# Antibody Fv variants against a DUF411 domain-containing protein

The target is a bacterial DUF411 domain-containing protein.

Target sequence: MGWVNHLKDAGFTVNTTDVPSVTPIKTENGVPERVSSCHTATVDGYVIEGHVPAEDIKRMLNERPDITGIAVPGMPVGSPGMEGPNPQEFPVISFDDDGELAVYNVHKP

Starting Fv, numbered sequentially along each chain: VH: QVQLVQSGAEVKKPGASVKVSCKASGYTSSFDFVHWVRQAPGQGLEWMGYIFPLIGFTKYNEKFKGKATMTSDTSASTAYMELSSLRSDDTAVYYCARDHLVKPGMEYWGQGTTVTVSS VL: DIVMTQSPSTLSASVGDRVTITCKASQSIKKHLAWYQQKPGKAPKLLISDASKLQSGVPSRFSGSGSGTEFTLTISSLQPDDFATYFCQQYKSDPYTFGQGTKLEIK

Predicted complex (target, then binder):
Amino acid sequence: MGWVNHLKDAGFTVNTTDVPSVTPIKTENGVPERVSSCHTATVDGYVIEGHVPAEDIKRMLNERPDITGIAVPGMPVGSPGMEGPNPQEFPVISFDDDGELAVYNVHKP
Amino acid sequence: QVQLVQSGAEVKKPGASVKVSCKASGYTSSFDFVHWVRQAPGQGLEWMGYIFPLIGFTKYNEKFKGKATMTSDTSASTAYMELSSLRSDDTAVYYCARDHLVKPGMEYWGQGTTVTVSS
Amino acid sequence: DIVMTQSPSTLSASVGDRVTITCKASQSIKKHLAWYQQKPGKAPKLLISDASKLQSGVPSRFSGSGSGTEFTLTISSLQPDDFATYFCQQYKSDPYTFGQGTKLEIK
């Protein structure tokens, strides 16, 4: 819920769907397991995995890179919607149709 | 360049526990995963799971949930794996290994730690 | 779990031979496959990642190919240092799984 509010505050319109398991959705959308997180979203044909900051989503939508999506692995403290004491450095990782990974951005506390 | 040094061999009785350490030296990346792999005598390799020390995230092979506990101490550049309620079929060599989040493939391996469980 | 099946389980060969080891996955793993070499009493050594990417310091006589469900490791001209056990490993989905190994022996 905190991540959804973060996106709304950044100007996104967000629709949510609750499902018994997100695993079929991750597989269907080509999310590599080592970057998987708690939820999967889509925007303009791109996949957003986990607590990705709105700034990275906006950059991706502006640049339109030849990738499938971007991800924040796990639920690191300090990512949007995971605010708390002792925030952590966390990466944003891009992935393509072949599962090729690259560092897209790094957020430092 | 990167070296992984594991703790020494252990001989344990059934029901005991053991904690194996894996200390890294040299240049490492904060985005490295630390995997644990076991090899029973005369057998192949079996993936036990990994820890991503940057965020403390762990993933266990379901076979080892409840048996193995993986932790890390980033200030000491050391990963740990604890095995509980040891049985004779836990006798094996236990390896730690590292790869990078975006470059899969365990490039760096510790020397292995032999754990022998006998009555 | 994705089952990785290697063939053959044991391979006898002579120095200078070309050898091929096959690894079959029970479902598509795309290119997410690594090959390891292991000598007795030693840790495994990564030879190849992403099915075909040769690791730094690995001799060019080693090559890998394949995608989807079938993969091969080829040694073009076998050297004495190459007698070892070879393992494939998928990292497409957890649990990550290894093949049962192929022991390459001197003929």
């Amino acid at each position: 819920m905190g991540w959804v509010n973060h996106l709304k505050d950044a100007g996104f319109t967000v629709n949510t769907t609750d499902v018994p398991s997100v695993t079929p959705i991750k597989t269907e959308n080509g999310v590599p397991e080592r970057v998987s997180s708690c939820h999967t979203a889509t925007v303009d044909g791109y996949v957003i995995e986990g607590h990705v900051p709105a700034e990275d989503i906006k950059r991706m939508l502006n640049e339109r890179p030849d990738i499938t999506g971007i991800a924040v692995p796990g639920m690191p403290v300090g990512s949007p919607g995971m605010e708390g004491p002792n925030p952590q450095e966390f990466p944003v990782i891009s992935f393509d149709d072949d599962g090729e990974l690259a560092v897209y951005n790094v957020h430092k506390p | 360049q990167v070296q992984l040094v594991q703790s020494g061999a252990e001989v344990k009785k059934p029901g005991a526990s053991v904690k194996v350490s894996c200390k890294a030296s040299g240049y490492t990346s904060s985005f490295d995963f630390v995997h644990w792999v076991r090899q029973a005598p005369g057998q192949g390799l079996e993936w036990m799971g990994y820890i991503f020390p940057l965020i403390g995230f762990t993933k266990y092979n379901e076979k080892f949930k409840g048996k193995a506990t993986m932790t890390s101490d980033t200030s000491a550049s050391t990963a740990y794996m604890e095995l509980s309620s040891l049985r004779s079929d836990d006798t094996a060599v236990y390896y730690c290994a590292r790869d990078h989040l975006v470059k899969p493939g365990m490039e760096y391996w510790g020397q292995g730690t032999t754990v022998t469980v006998s009555s | 779990d994705i089952v990785m099946t290697q063939s053959p389980s044991t391979l006898s060969a002579s120095v200078g031979d070309r050898v091929t080891i096959t690894c079959k996955a029970s479902q598509s793993i795309k290119k997410h496959l690594a090959w390891y070499q292991q000598k007795p009493g030693k840790a495994p050594k990564l030879l190849i990642s992403d099915a075909s990417k040769l690791q730094s310091g690995v001799p060019s006589r080693f090559s890998g190919s394949g995608s989807g469900t079938e993969f091969t490791l080829t040694i073009s001209s076998l050297q004495p240092d190459d007698f070892a056990t070879y393992f494939c490993q998928q990292y497409k989905s957890d649990p990550y799984t290894f093949g049962q190994g192929t022991k390459l022996e001197i003929k």

Every structure and binding effect described here is a computational prediction, not a measurement.

(1) Light Y96→E is predicted to boost binding over the starting design. The tyrosine, in CDR-L3, only grazes target R34, whereas the glutamate forms a salt bridge with it. Giving this positively charged loop residue an acidic partner probably accounts for the gain. The variant becomes the current lead.

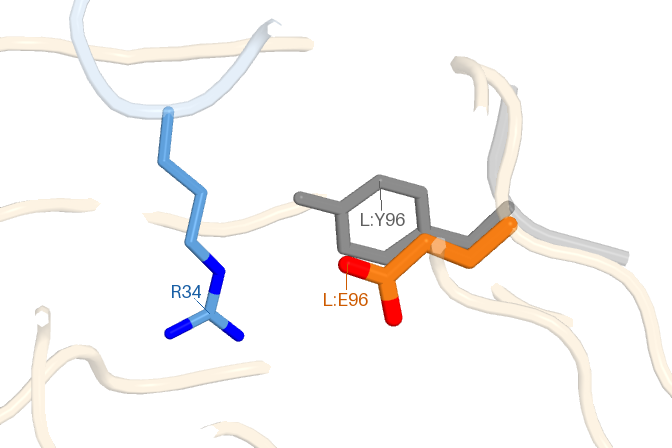
Light Y96→E beside target R34, with the old side chain in gray, the new one in orange and the target in blue. Dashes in these pictures mark polar contacts in a single prediction; a bond that most other predictions lack is treated as absent in the text.

(2) Heavy I55→Q / light D94→K scores below the current lead and is dropped. In CDR-H2, the isoleucine rests against target P73 and P76, while the glutamine keeps only P76. Heavy F31 also loses target V103. In CDR-L3, the lysine still lies against target E33 and removes the aspartate's like-charge pairing there, but brings a positive charge near target R34. Either reduced nonpolar contact or the new repulsion could be responsible.

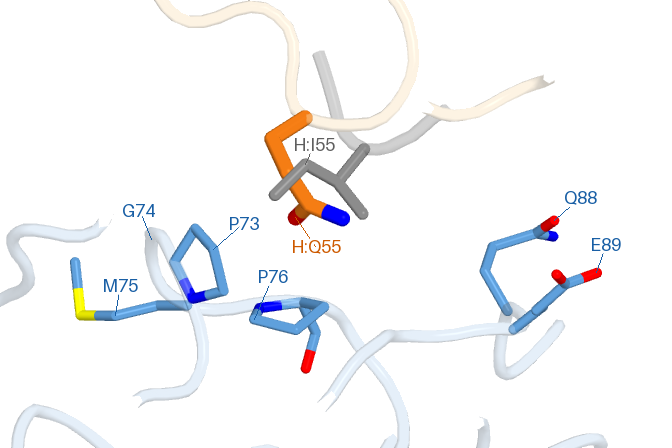
Heavy I55→Q with target P73, G74, M75, P76, Q88 and E89.

(3) With heavy K59→N / heavy L101→N, predicted binding is much weaker. The CDR-H2 lysine makes a salt bridge to target E33 and hydrogen bonds to the E33 backbone and target S36; its replacement hardly reaches E33. In CDR-H3, heavy L101 bonds through its backbone to target R34 and leans on target I93, while asparagine only skims them. New contacts from heavy Y50, L54 and I55 apparently cannot compensate, and neither mutation is kept.

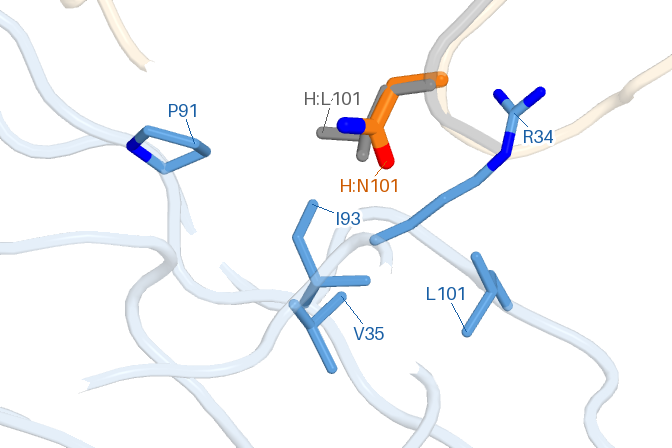
Heavy L101→N with target R34, V35, P91, I93 and L101.

(4) Heavy S30→K / heavy F57→L is computed to be favorable, and both mutations enter the current lead. The CDR-H1 serine scarcely meets target E89, but the longer lysine lies along it and forms a salt bridge. In CDR-H2, leucine contacts target G74 as phenylalanine does. Heavy F31 loses target V103. The new charge pair is the likeliest source of the gain, although the mutations are not tested separately.

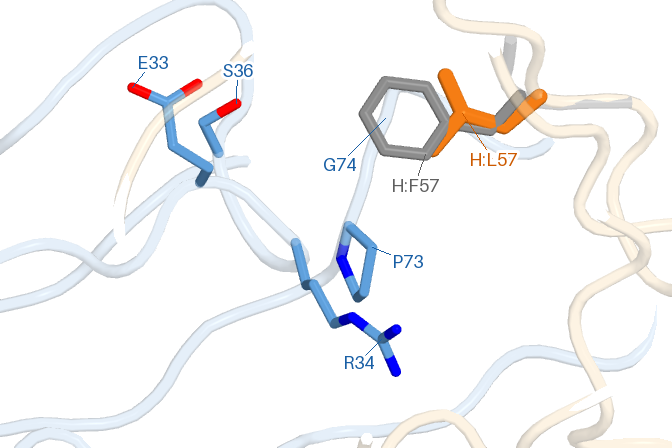
Heavy F57→L with target E33, R34, S36, P73 and G74.

(5) Heavy H35→R is predicted to diminish binding sharply and is discarded. The CDR-H1 histidine has only marginal contact with target R34. Arginine places a like charge beside that residue, and the salt bridge from light E96 to R34 disappears. Heavy K59 gains a salt bridge to target E33, but disturbing the charge pairing around R34 appears to cost far more.

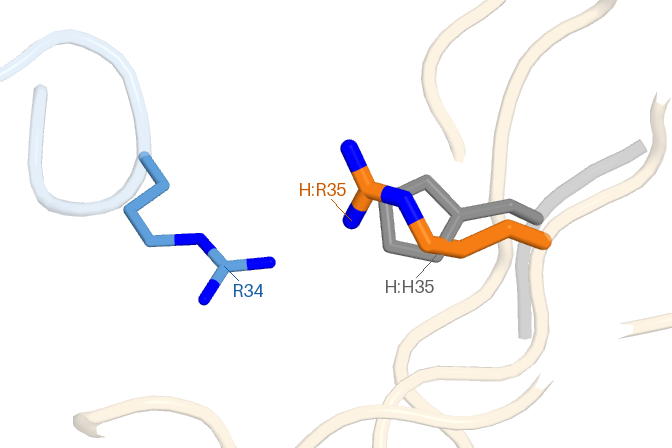
Heavy H35→R next to target R34.

(6) Predicted binding is improved by heavy F31→L / heavy F33→L, and both are carried forward. In CDR-H1, heavy L31 keeps target P91 but gives up V106, and heavy L33 stays against target R34. Nearby, heavy L54, I55 and L57 gain contact with target E89, F90 and P73, respectively. Heavy K30 fits less closely against E89 but retains its salt bridge. The smaller side chains may let CDR-H2 settle onto the target.

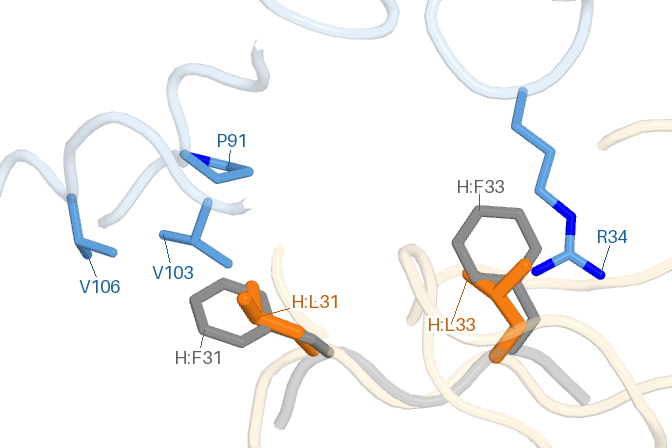
Heavy F31→L / heavy F33→L with target R34, P91, V103 and V106.

(7) Light K30→S leaves predicted binding essentially unchanged. The CDR-L1 lysine donates a hydrogen bond to the backbone of target D97 and lies against D98, whereas serine merely brushes D98. These contacts seem to add little overall, perhaps because holding a flexible, well-solvated lysine in place has its own cost. The current lead retains the lysine.

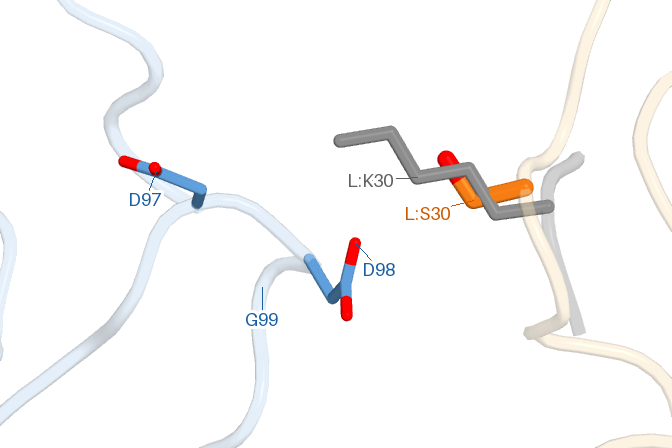
Light K30→S with target D97, D98 and G99.

(8) Heavy D99→Y / light S93→N is computed to be unfavorable and is not adopted. The CDR-H3 tyrosine touches and hydrogen-bonds to target R34, but cannot reproduce the aspartate's salt bridge. Heavy H100 loses its backbone hydrogen bond to R34, and heavy V102 and P104 lose contact with target V103 and R34, respectively. Light position 93 only grazes target E33 with either residue, so the heavy mutation is the more plausible cause.

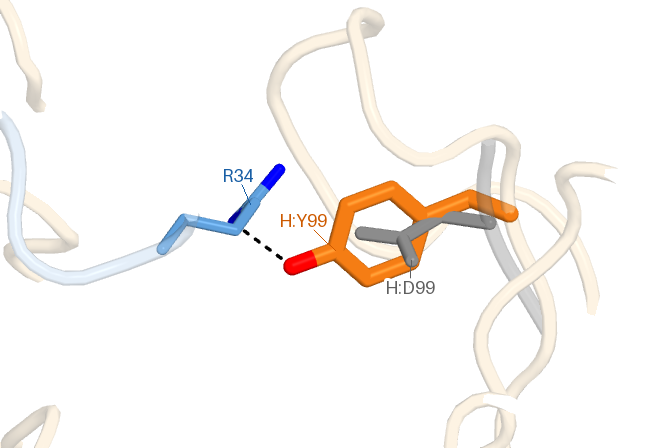
Heavy D99→Y beside target R34.

(9) Predicted binding is reduced with heavy K30→T / heavy L33→F, so the current lead stands. Threonine, short and neutral, gives up the lysine's salt bridge to target E89. The restored phenylalanine meets target R34 as leucine does, but heavy I55 loses target F90. Contacts gained in variants 4 and 6 are thus undone together, and either loss may contribute.

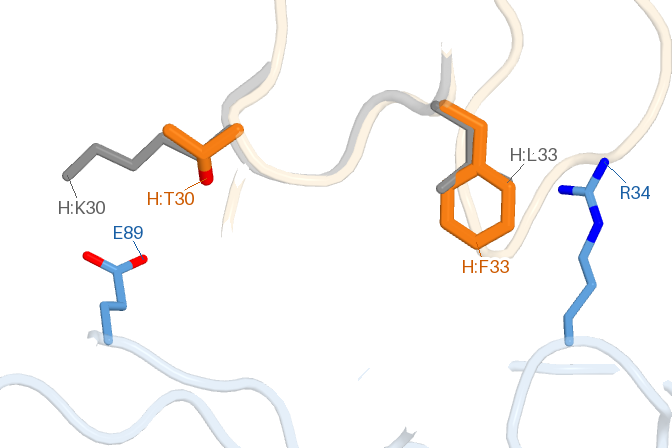
Heavy K30→T / heavy L33→F with target R34 and E89.

(10) Heavy I55→W / light H32→Y scores far below the current lead and is set aside. Tryptophan keeps target P76 and F90 and adds P73 and P91, but the backbone hydrogen bond to target Q88 is lost. Heavy F52 and L54 also lose target P91 and E89, respectively, while heavy K59 gains a salt bridge to target E33. In CDR-L1, tyrosine stays against target G99 and shifts the histidine's hydrogen bond from the D98 backbone to that of G99. The bulky tryptophan may displace its neighbors, though the tyrosine could share the blame.

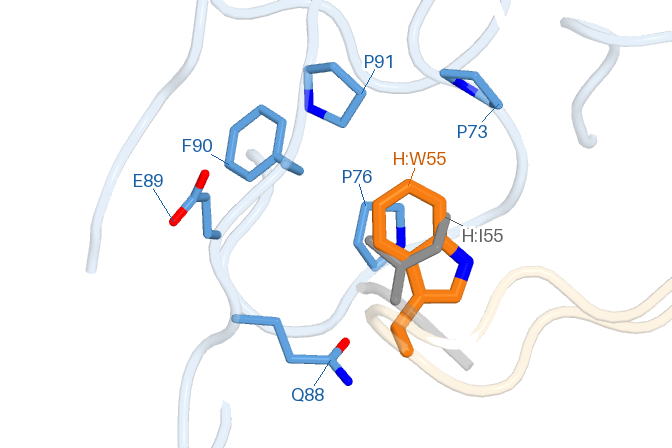
Heavy I55→W among target P73, P76, Q88, E89, F90 and P91.

(11) For heavy L31→T / heavy L57→R, predicted binding is weaker, and neither is retained. Threonine preserves the contact with target P91. Arginine trades the leucine's fit against target P73 and G74 for hydrogen bonds to the backbone of target R34 and S36. CDR-H2 contacts rearrange: heavy F52 loses P91, heavy I55 exchanges target P76 for G74, and heavy L54 leaves target E89 for P91 and a backbone bond to Q88. These mixed changes do not clearly explain the outcome.

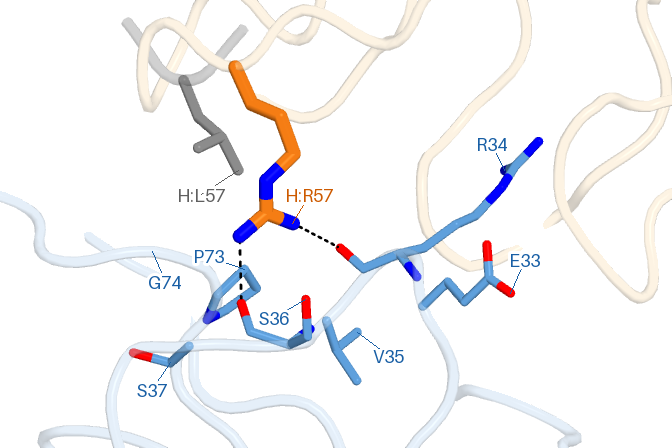
Heavy L57→R with target E33 through S37, P73 and G74.

(12) Heavy Y50→Q / heavy D99→W is computed to be strongly unfavorable and is rejected. The CDR-H2 tyrosine just reaches target R34, and glutamine has no stable target contact. Tryptophan lies against R34 without the aspartate's salt bridge. Hydrogen bonds from heavy I55, K59 and H100 to target Q88, S36 and R34, respectively, also vanish, although light D94 gains a backbone bond to target E33. As in variant 8, an aromatic ring seems a poor substitute for the charge at heavy 99.

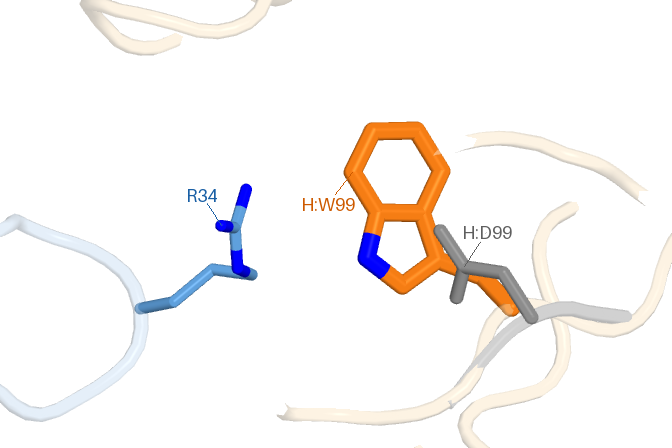
Heavy D99→W next to target R34.

(13) Heavy L57→F / heavy P104→D is predicted to diminish binding greatly, leaving the current lead in place. Phenylalanine holds target G74 but not P73, and heavy I55 loses target F90 and its backbone bond to Q88. In CDR-H3, the proline's contact with target R34 gives way to an aspartate near target E100. Light D94 gains a backbone bond to target E33. Repulsion from E100 and a looser CDR-H2 fit are both plausible causes.

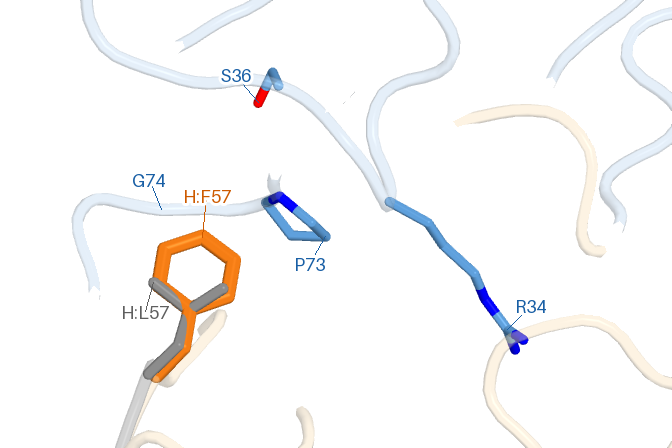
Heavy L57→F with target R34, S36, P73 and G74.

(14) Predicted binding is markedly reduced by heavy L31→R / heavy I55→P, and the pair is dropped. Arginine keeps target P91 and adds a salt bridge to target E89. Proline retains target P76 but loses F90 and the backbone hydrogen bond to Q88, while heavy F52 moves from P91 to target P73. Proline constrains the backbone and lacks an amide hydrogen, which may disturb CDR-H2 enough to outweigh the added charge pair.

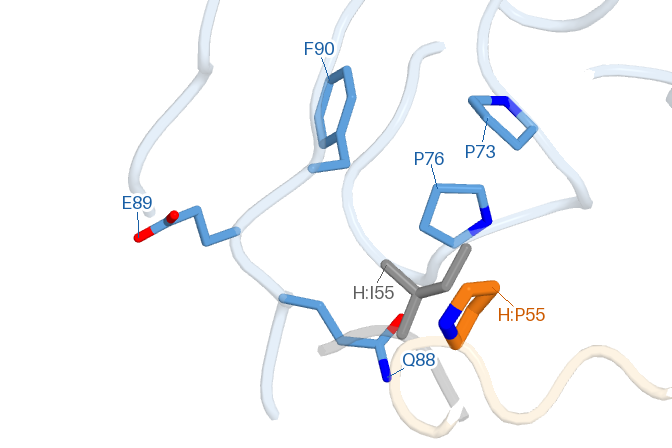
Heavy I55→P with target P73, P76, Q88, E89 and F90.

(15) Heavy L31→Y / heavy Y50→N scores below the current lead and is not kept. Tyrosine at heavy 31 meets target P91 as leucine does, and asparagine at heavy 50 loses a faint contact with target R34. Heavy K59 no longer hydrogen-bonds to target S36, and heavy L101 no longer rests against R34. Because the mutated residues' own contacts change little, the penalty may be indirect.

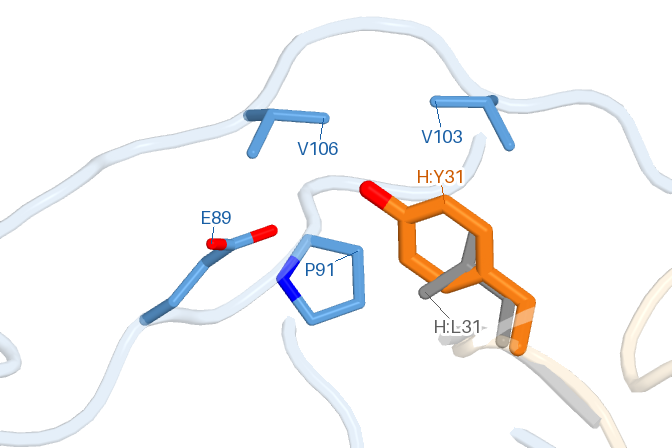
Heavy L31→Y with target E89, P91, V103 and V106.

The best design overall is variant 6, carrying heavy S30→K / heavy F31→L / heavy F33→L / heavy F57→L / light Y96→E. Its predicted binding is much stronger than that of the starting Fv, and its interface is modelled with confidence.

Final sequence: VH: QVQLVQSGAEVKKPGASVKVSCKASGYTSKLDLVHWVRQAPGQGLEWMGYIFPLIGLTKYNEKFKGKATMTSDTSASTAYMELSSLRSDDTAVYYCARDHLVKPGMEYWGQGTTVTVSS VL: DIVMTQSPSTLSASVGDRVTITCKASQSIKKHLAWYQQKPGKAPKLLISDASKLQSGVPSRFSGSGSGTEFTLTISSLQPDDFATYFCQQYKSDPETFGQGTKLEIK

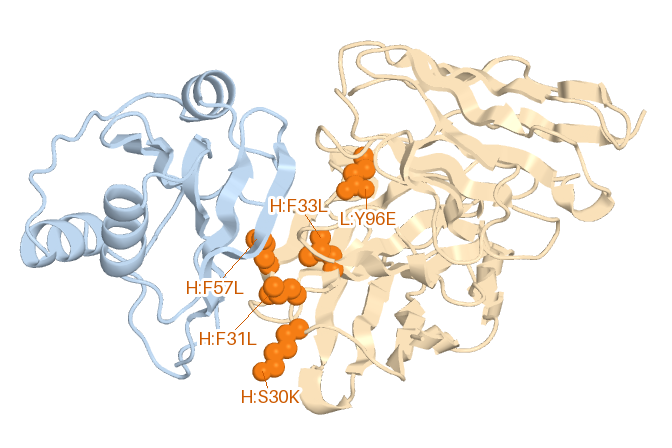
The final complex, with the target in pale blue, the Fv in pale orange and side chains that differ from the start as orange spheres.

The predictions favor a binder organized around target R34, with acidic side chains at heavy 99 and light 96, backbone hydrogen bonds from heavy H100 and L101, and nonpolar contact from heavy L33, L101 and P104. Light Y96→E is the only gain traced to a single mutation; most other preferences are inferred from paired changes. Lysines are favored at heavy 30, opposite target E89, and at heavy 59, near target E33 and S36. The lysine at light 30 appears dispensable.

On the target's proline-rich and nonpolar surfaces, the predictions favor medium-sized aliphatic residues: heavy L31 at P91, heavy I55 at P76 and F90, heavy L57 at P73 and G74, and heavy L101 at I93. Heavy V102, which is never varied, extends this contact along the target strand from L101 to V103.

The predictions disfavor arginine at heavy 35, beside target R34. Less certainly, they argue against lysine at light 94, an acid at heavy 104 near target E100, aromatics at heavy 31, 33, 57 or 99, small polar replacements for heavy Y50 or L101, and glutamine, tryptophan or proline at heavy 55. An added contact is no assurance of stronger predicted binding when neighboring residues lose theirs.